The starting design was an 86-residue minibinder, modelled with its β-sheet lying against a group of loops on its target, the beta subunit of a C-deglycosylation enzyme from Actinomycetes (possibly a single domain of it).

Target sequence: MIPDRIIEQGTLTAHGGRASVEVRLPWYRALPASCISGAKLSIDGVEAPADSLRWRMNGEEFTFADMKTNTQQWWFPTDSAVLSGDVSVDAGEHEVRVDLELYIPYIIISDDSSADSVLHIEEHDTKTMEVAA

Starting binder sequence: MKVLRFETLEDLKKYLDEVNPDFNPVKEHLEDPSKYKYSPYPNGGFQIAVPYLSEEIPYAFINIGKNGKAEILEVEKELYELLINQ

The predicted pose of the binder on its target:
Amino acid sequence: MIPDRIIEQGTLTAHGGRASVEVRLPWYRALPASCISGAKLSIDGVEAPADSLRWRMNGEEFTFADMKTNTQQWWFPTDSAVLSGDVSVDAGEHEVRVDLELYIPYIIISDDSSADSVLHIEEHDTKTMEVAA
Amino acid sequence: MKVLRFETLEDLKKYLDEVNPDFNPVKEHLEDPSKYKYSPYPNGGFQIAVPYLSEEIPYAFINIGKNGKAEILEVEKELYELLINQ
């Protein structure tokens, strides 16, 4: 819904063969972790392995497997989350791409109780930035 | 569609006063919680759906975070009506 705000500019960091970037919710209202159904992180066209991805929000870090059943931790429009993955990043300027899939079963506050048609929203963003030390 | 970010509730208030000096939907909500569709978030923030902010901005969602940050999403009528009925 709001793709060009997904990546927070200037937030690329890298350490120990992993890269991290801050992300903002591309939806009009807060969603629980279970509605953040997928992500990809790519640096200069190199995609982090899916099983290396970690999602940090609300002071905690999750695998995407953990997020699938988490209806208690919510991503707020006013808050950044951190997406990280196994990609080595050298000093200098890099192209960062984030893809997100949002699962909107029927809004939202209901705990995965509905089996209605599943709306999936796929959005992506690309920004160029220097890695922060 | 337009997204506006505010680092403080004071900044949000300044913007709302500029847009419509006779009307502040956050104040209206606090005085009468039934006036707008109100969506509390877990862990403290909330959203109100505002069907009229000004002649120039007829439809908006206002998200207010627990940390005092805020965001306005200004939307067209058709999108607003789709989203409010979710």

Every structure and outcome described here was predicted by computation, and none was measured.

The binder's Phe61, Leu73 and Leu83 gathered around target Tyr28, while its Gln47 and Asn63 hydrogen-bonded to that tyrosine's backbone. Binder Tyr41, Pro42 and Asn43 covered a patch formed by target Ala30, Trp74 and Phe76. Salt bridges joined binder Glu71 to target Arg5 and Arg24, and binder Arg5 to target Glu8.

## Design 1: position 63

The substitution evaluated was p.Asn63Leu, and the result was predicted to be a much looser binder than the starting design, which remained the running best. On the binder's fourth strand, Asn63 had bonded to the backbone of target Tyr28 and rested against target Pro77. Leucine is similar in size but has no amide, so it probably left a backbone group without a partner. The complex could not be modelled with confidence.

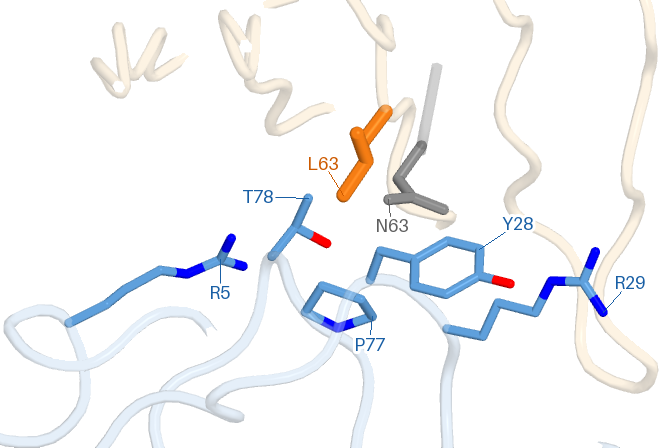
The binder substitution p.Asn63Leu, with the old side chain in gray, the new one in orange, and target Arg5, Tyr28, Arg29, Pro77 and Thr78 in blue. Dashes in these pictures mark polar contacts in a single prediction; the description keeps to bonds found in a majority of the models.

## Design 2: position 83

Relative to the running best, p.Leu83Val was predicted to strongly disfavor complex formation. Leu83 had reached from the binder's third helix to target Tyr28. The variant had no reliable placement, but valine is shorter and less suited to a helix, and either property could have disturbed that contact.

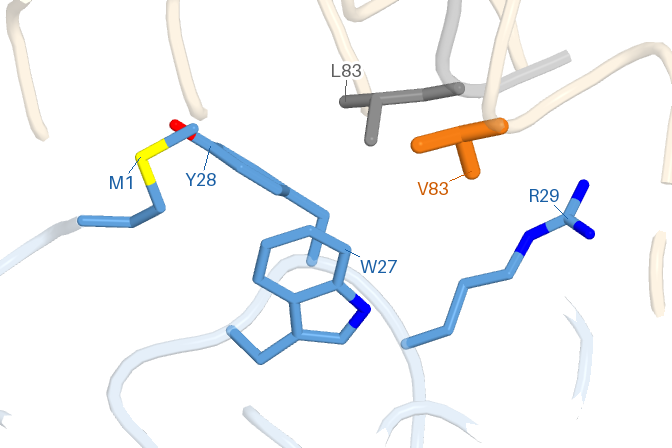
The binder's p.Leu83Val beside target Met1, Trp27, Tyr28 and Arg29.

## Design 3: positions 42 and 83

Applied to the starting binder, p.Pro42Phe/p.Leu83Val yielded much looser predicted binding. Binder Pro42 had lain in a loop against target Trp74, and where the larger phenylalanine would sit was uncertain. Because the valine had been very costly alone, this design said little about position 42.

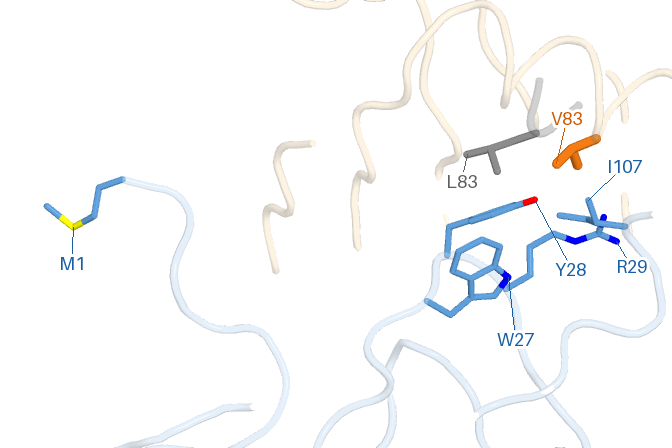
The p.Leu83Val site of the pair, with target Met1, Trp27, Tyr28, Arg29 and Ile107.

## Design 4: position 63

With p.Asn63Val under evaluation, the binder was predicted to hold the target more loosely than the running best did. No dependable arrangement of the two chains emerged. Like leucine, valine has no side-chain group that can bond to the backbone of target Tyr28, which suggested that nonpolar contact with target Pro77 was not enough here.

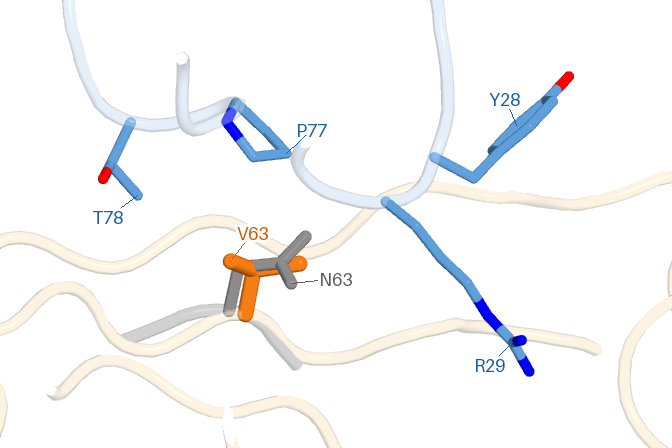
The binder's p.Asn63Val among target Tyr28, Arg29, Pro77 and Thr78.

## Design 5: positions 42 and 63

In the prediction, p.Pro42Ala/p.Asn63Leu seemed to disfavor the complex greatly relative to the running best. The pair removed both the ring that had met target Trp74 and the amide that had bonded to target Tyr28, and the binder's placement became uncertain. The leucine alone could have accounted for the result.

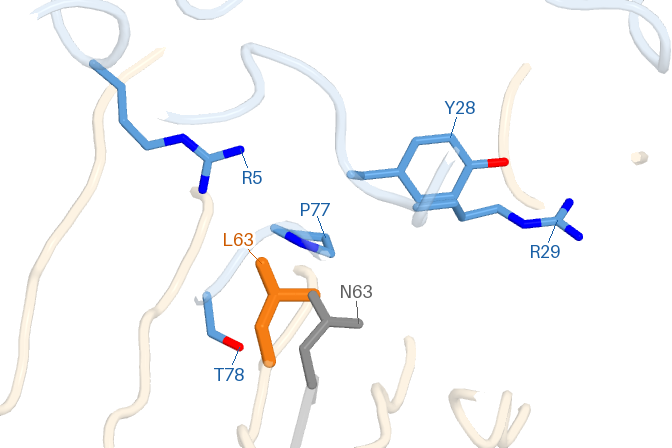
The p.Asn63Leu site of the pair, with target Arg5, Tyr28, Arg29, Pro77 and Thr78.

## Design 6: positions 69 and 71

Introducing p.Lys69Tyr/p.Glu71Tyr into the fifth strand gave a binder computed to be far looser. Binder Lys69 had only grazed target Thr78, whereas Glu71 had paired with target Arg5 and Arg24 and leaned on Pro77. Losing the negative charge beside those arginines was a plausible cause, although neither substitution was tested alone and the new contacts could not be established.

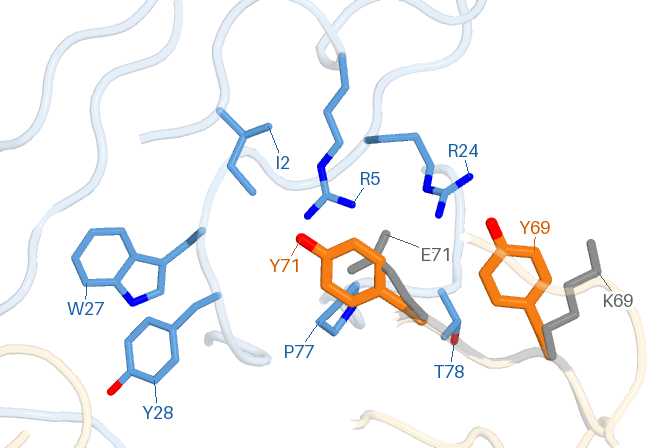
The p.Lys69Tyr/p.Glu71Tyr variant laid onto the earlier design's pose, with target Ile2, Arg5, Arg24, Trp27, Tyr28, Pro77 and Thr78.

## Design 7: positions 47 and 63

The pair evaluated was p.Gln47Ile/p.Asn63Tyr, and predicted binding was much looser than for the running best. Gln47, on the binder's third strand, had lain against target Arg29 and, like binder Asn63, bonded to the backbone of target Tyr28. A branched hydrocarbon and a bulky ring presumably could not reproduce that geometry. The complex was too uncertain to interpret, and the two effects could not be separated.

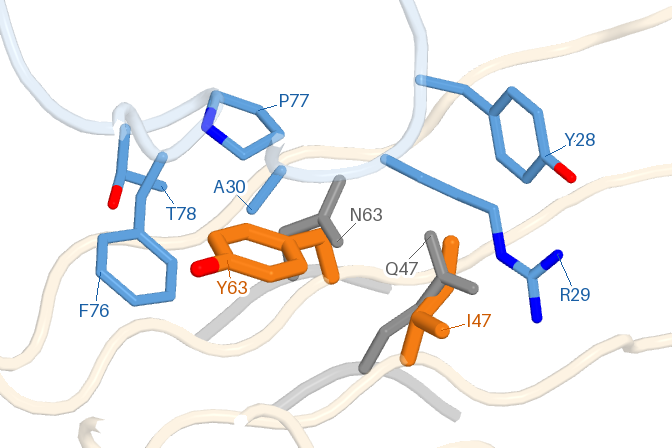
The binder's p.Gln47Ile/p.Asn63Tyr with target Tyr28, Arg29, Ala30, Phe76, Pro77 and Thr78.

## Design 8: position 63

Compared with the running best, p.Asn63Asp was predicted to disfavor association. The aspartate still touched target Pro77 but lost the bond to the Tyr28 backbone, and binder Glu71 lost its own contact with Pro77. Aspartate has nearly the shape of asparagine, yet its charged side chain cannot donate a hydrogen bond. Together with leucine and valine, it pointed to a need for a donor here.

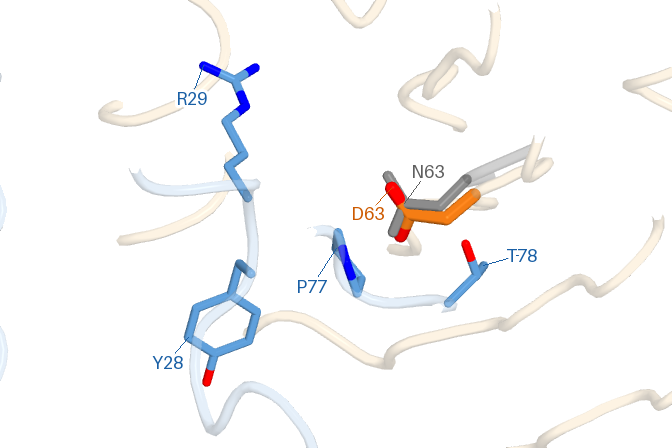
The binder's p.Asn63Asp next to target Tyr28, Arg29, Pro77 and Thr78.

## Design 9: position 61

Applied to the fourth strand, p.Phe61Val yielded a much looser binder in the prediction. Binder Phe61 had set its ring against target Tyr28. No trustworthy model of the new complex was obtained, but valine probably lacked the reach and broad surface needed to meet the tyrosine. The starting design remained the running best.

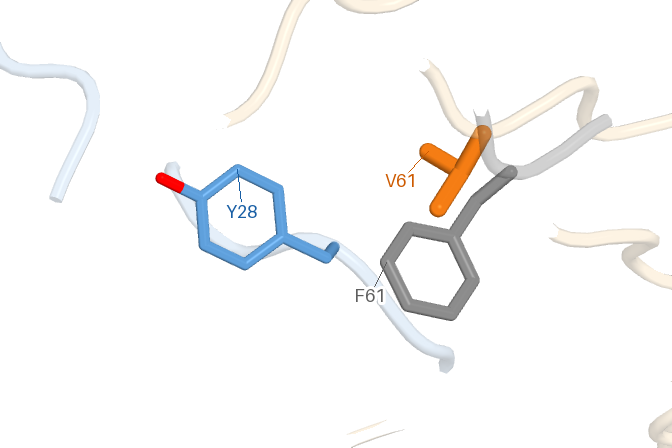
The binder's p.Phe61Val opposite target Tyr28.

## Design 10: position 67

Evaluation of p.Asn67Thr gave a binder predicted to be tighter than the running best. In a binder loop, Asn67 had brushed target Asp79, and the threonine made no lasting contact. Elsewhere, binder Tyr41 gained a hydrogen bond to target Arg29 and contact with Trp74, while binder Asn63 met target Phe76. The benefit may therefore have been indirect, through a shift in how the binder sat. This design became the running best.

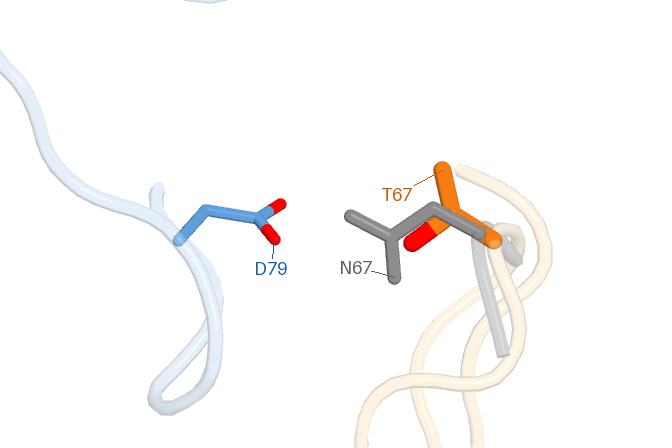
The binder's p.Asn67Thr near target Asp79.

## Design 11: position 83

Relative to the new running best, p.Leu83His was computed to disfavor complex formation sharply. In that background, binder Leu83 had touched target Met1 as well as Tyr28. A flat, polar imidazole was probably a poor match for these largely nonpolar neighbors, though its position could not be assigned reliably.

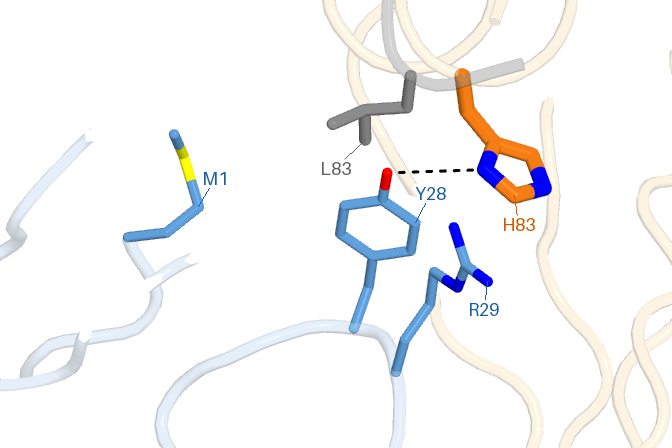
The binder's p.Leu83His with target Met1, Tyr28 and Arg29.

## Design 12: position 83

At the same site, p.Leu83Met produced far looser predicted binding. The leucine's contacts with target Met1 and Tyr28 gave way to an ill-defined complex. Methionine is nonpolar and suits a helix, so those properties seemed insufficient. Valine, histidine and methionine together suggested that leucine's particular length and branching mattered.

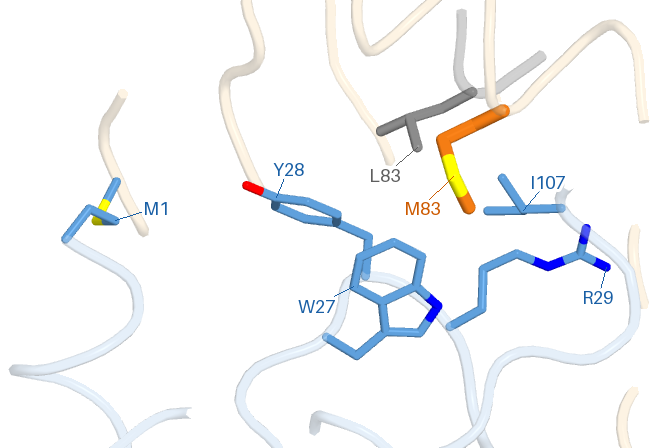
The binder's p.Leu83Met with target Met1, Trp27, Tyr28, Arg29 and Ile107.

## Design 13: position 46

The substitution examined was p.Phe46Leu, and the binder was predicted to be much looser than the running best. At this position on the binder's third strand, both phenylalanine and leucine only skimmed target Phe76. The contacts did not explain the loss.

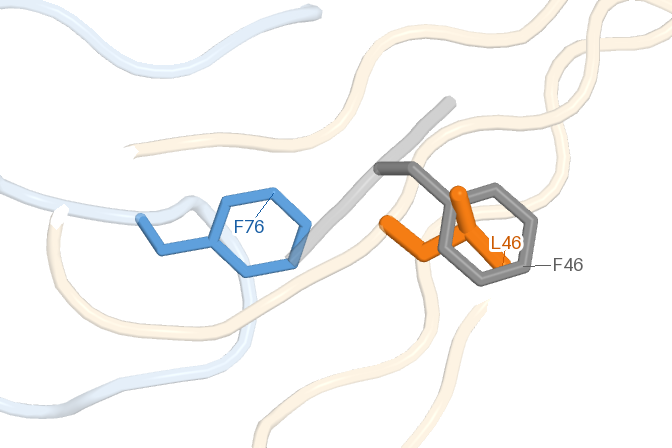
The binder's p.Phe46Leu near target Phe76.

## Design 14: position 42

Against the running best, p.Pro42Ala was predicted to disfavor the complex heavily. The proline's contact with target Trp74 was replaced by a glancing one with Phe76. Binder Tyr41 also lost its bond to target Arg29 and its contact with Trp74, and binder Asn63 parted from target Phe76. Proline probably both supplied a surface for the tryptophan and held the loop in shape.

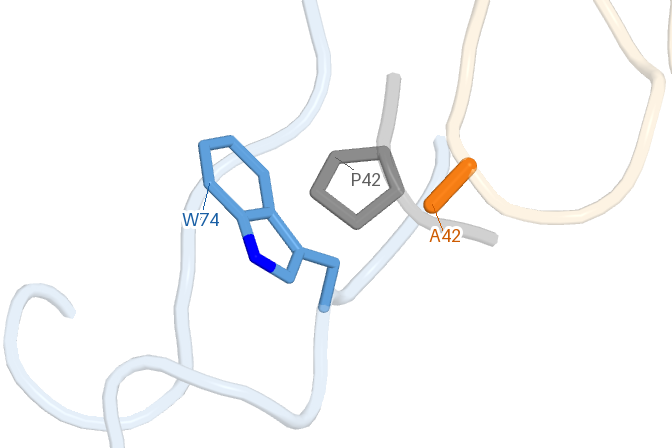
The binder's p.Pro42Ala beside target Trp74.

## Design 15: position 46

Applied to the running best, p.Phe46Lys yielded a binder predicted to be tighter. Lysine, like phenylalanine, made only marginal contact with target Phe76. Meanwhile, binder Met1 left target Met1 and settled against target Ile2, Pro3 and Tyr28. That rearrangement may have helped, but the local contacts did not show why lysine and leucine fared so differently. The new running best carried p.Phe46Lys/p.Asn67Thr.

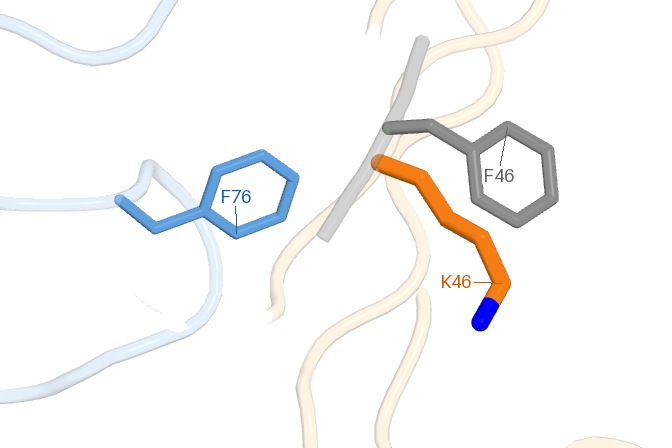
The binder's p.Phe46Lys near target Phe76.

## Design 16: position 23

When p.Phe23Tyr was evaluated, the modelled binder was looser than the running best. Neither ring in this binder loop made sustained contact with the target, yet binder Met1 lost target Tyr28 and binder Leu82 lost target Ile107. The added hydroxyl may have acted through the binder's own fold.

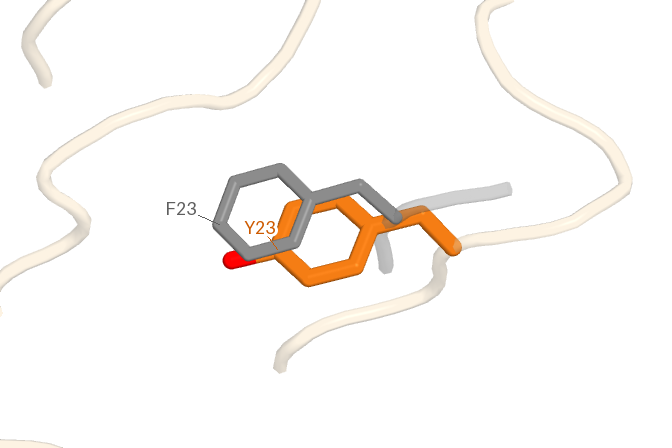
The binder's p.Phe23Tyr, with no target residue near enough to be drawn.

## Design 17: positions 43 and 64

Relative to the running best, p.Asn43Ser/p.Ile64Leu was expected to disfavor binding strongly. In the binder's loop, Asn43 had hydrogen-bonded to target Asp79, whereas the shorter serine merely brushed target Gln72, Trp74 and Phe76. On the fourth strand, Leu64 kept the isoleucine's faint contact with target Phe76 but not with Thr78.

Binder Gln47, Lys66 and Leu79 gained contacts with target Tyr28, Asn58 and Met1, respectively. However, binder Met1 and Val3 both left target Pro3, and the methionine also left Tyr28. The missing bond to Asp79 may have contributed, but neither substitution was isolated.

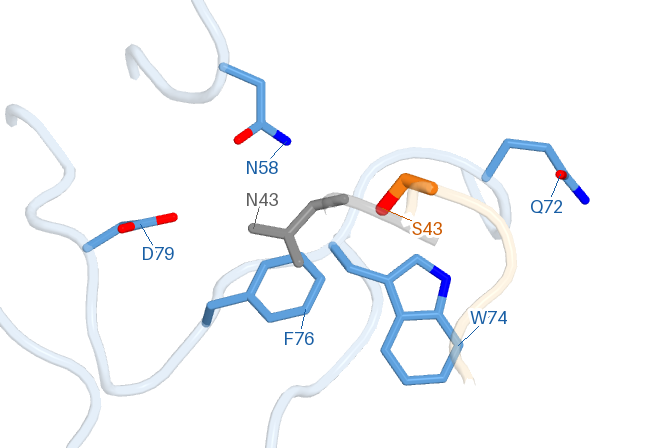
The p.Asn43Ser site of the pair, with target Asn58, Gln72, Trp74, Phe76 and Asp79.

## Design 18: positions 31 and 67

Introducing p.Glu31Lys/p.Thr67Asn yielded tighter predicted binding. One substitution reversed a charge on the binder's second helix and the other restored the original loop asparagine, with neither position in steady contact with the target before or after. Binder Asn43 gained contact with target Phe76, while binder Tyr41 lost its bond to target Arg29. This exchange did not clearly explain the gain, and neither substitution could be credited alone. Both passed into the running best.

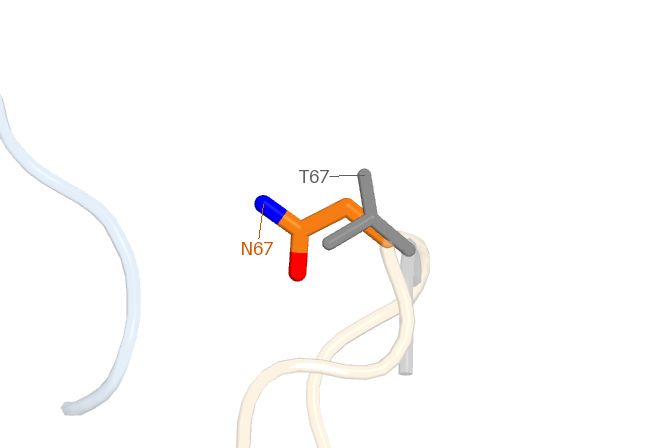
The p.Thr67Asn site of the pair, with no target residue near enough to be drawn.

## Design 19: position 42

The substitution evaluated was p.Pro42Tyr, and the result was predicted to bind much more loosely than the running best. Tyrosine kept the contact with target Trp74 and added Ala30. However, binder Asn43 lost target Phe76 and its bond to Asp79, and binder Gln47 lost a hydrogen bond to target Arg29. As with alanine, replacing proline seemed to unsettle its neighbors, and a larger surface did not compensate.

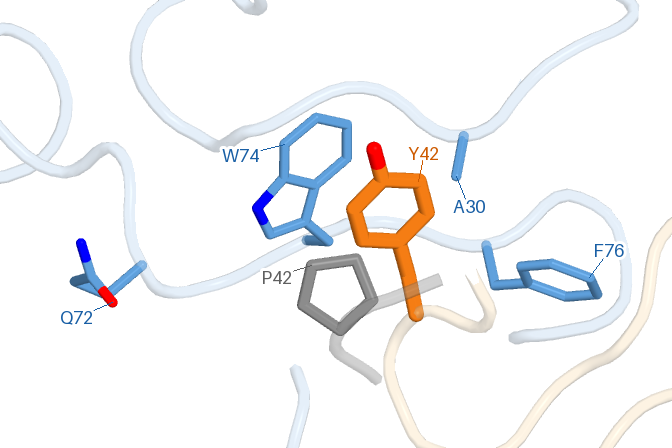
The binder's p.Pro42Tyr among target Ala30, Gln72, Trp74 and Phe76.

## The resulting binder and its interface

Design 18 was the best overall and was predicted to bind far better than the starting design. It differed only by p.Glu31Lys/p.Phe46Lys, since position 67 had returned to asparagine.

Final binder sequence: MKVLRFETLEDLKKYLDEVNPDFNPVKEHLKDPSKYKYSPYPNGGKQIAVPYLSEEIPYAFINIGKNGKAEILEVEKELYELLINQ

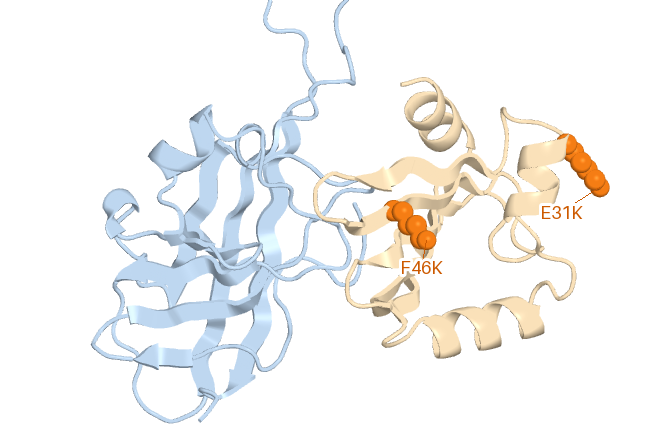
The whole final complex, with the target in pale blue, the binder in pale orange, and the side chains introduced by p.Glu31Lys/p.Phe46Lys as orange spheres.

The predictions favored a binder that recognized target Tyr28 in two ways. Nonpolar side chains (binder Met1, Phe61, Leu73, Val75, Leu79 and Leu83) surrounded it, and the amides of binder Gln47 and Asn63 bonded to its backbone. Single substitutions supported a large ring at position 61, a compact hydrogen-bond donor at 63 and leucine at 83.

At target Trp74 and Phe76, the favored arrangement was a proline at binder position 42, flanked by Tyr41 and by an Asn43 that reached target Asp79. An acidic side chain at binder position 71 complemented target Arg5 and Arg24, although the evidence for positions 43, 47 and 71 came only from paired substitutions.

The predicted gains arose at positions with little or no target contact, though such positions were not freely changeable, as leucine at 46 and tyrosine at 23 showed. Above all, the predictions argued against shrinking or reshaping the side chains around target Tyr28, removing the amide at binder position 63, or replacing the proline that faced target Trp74.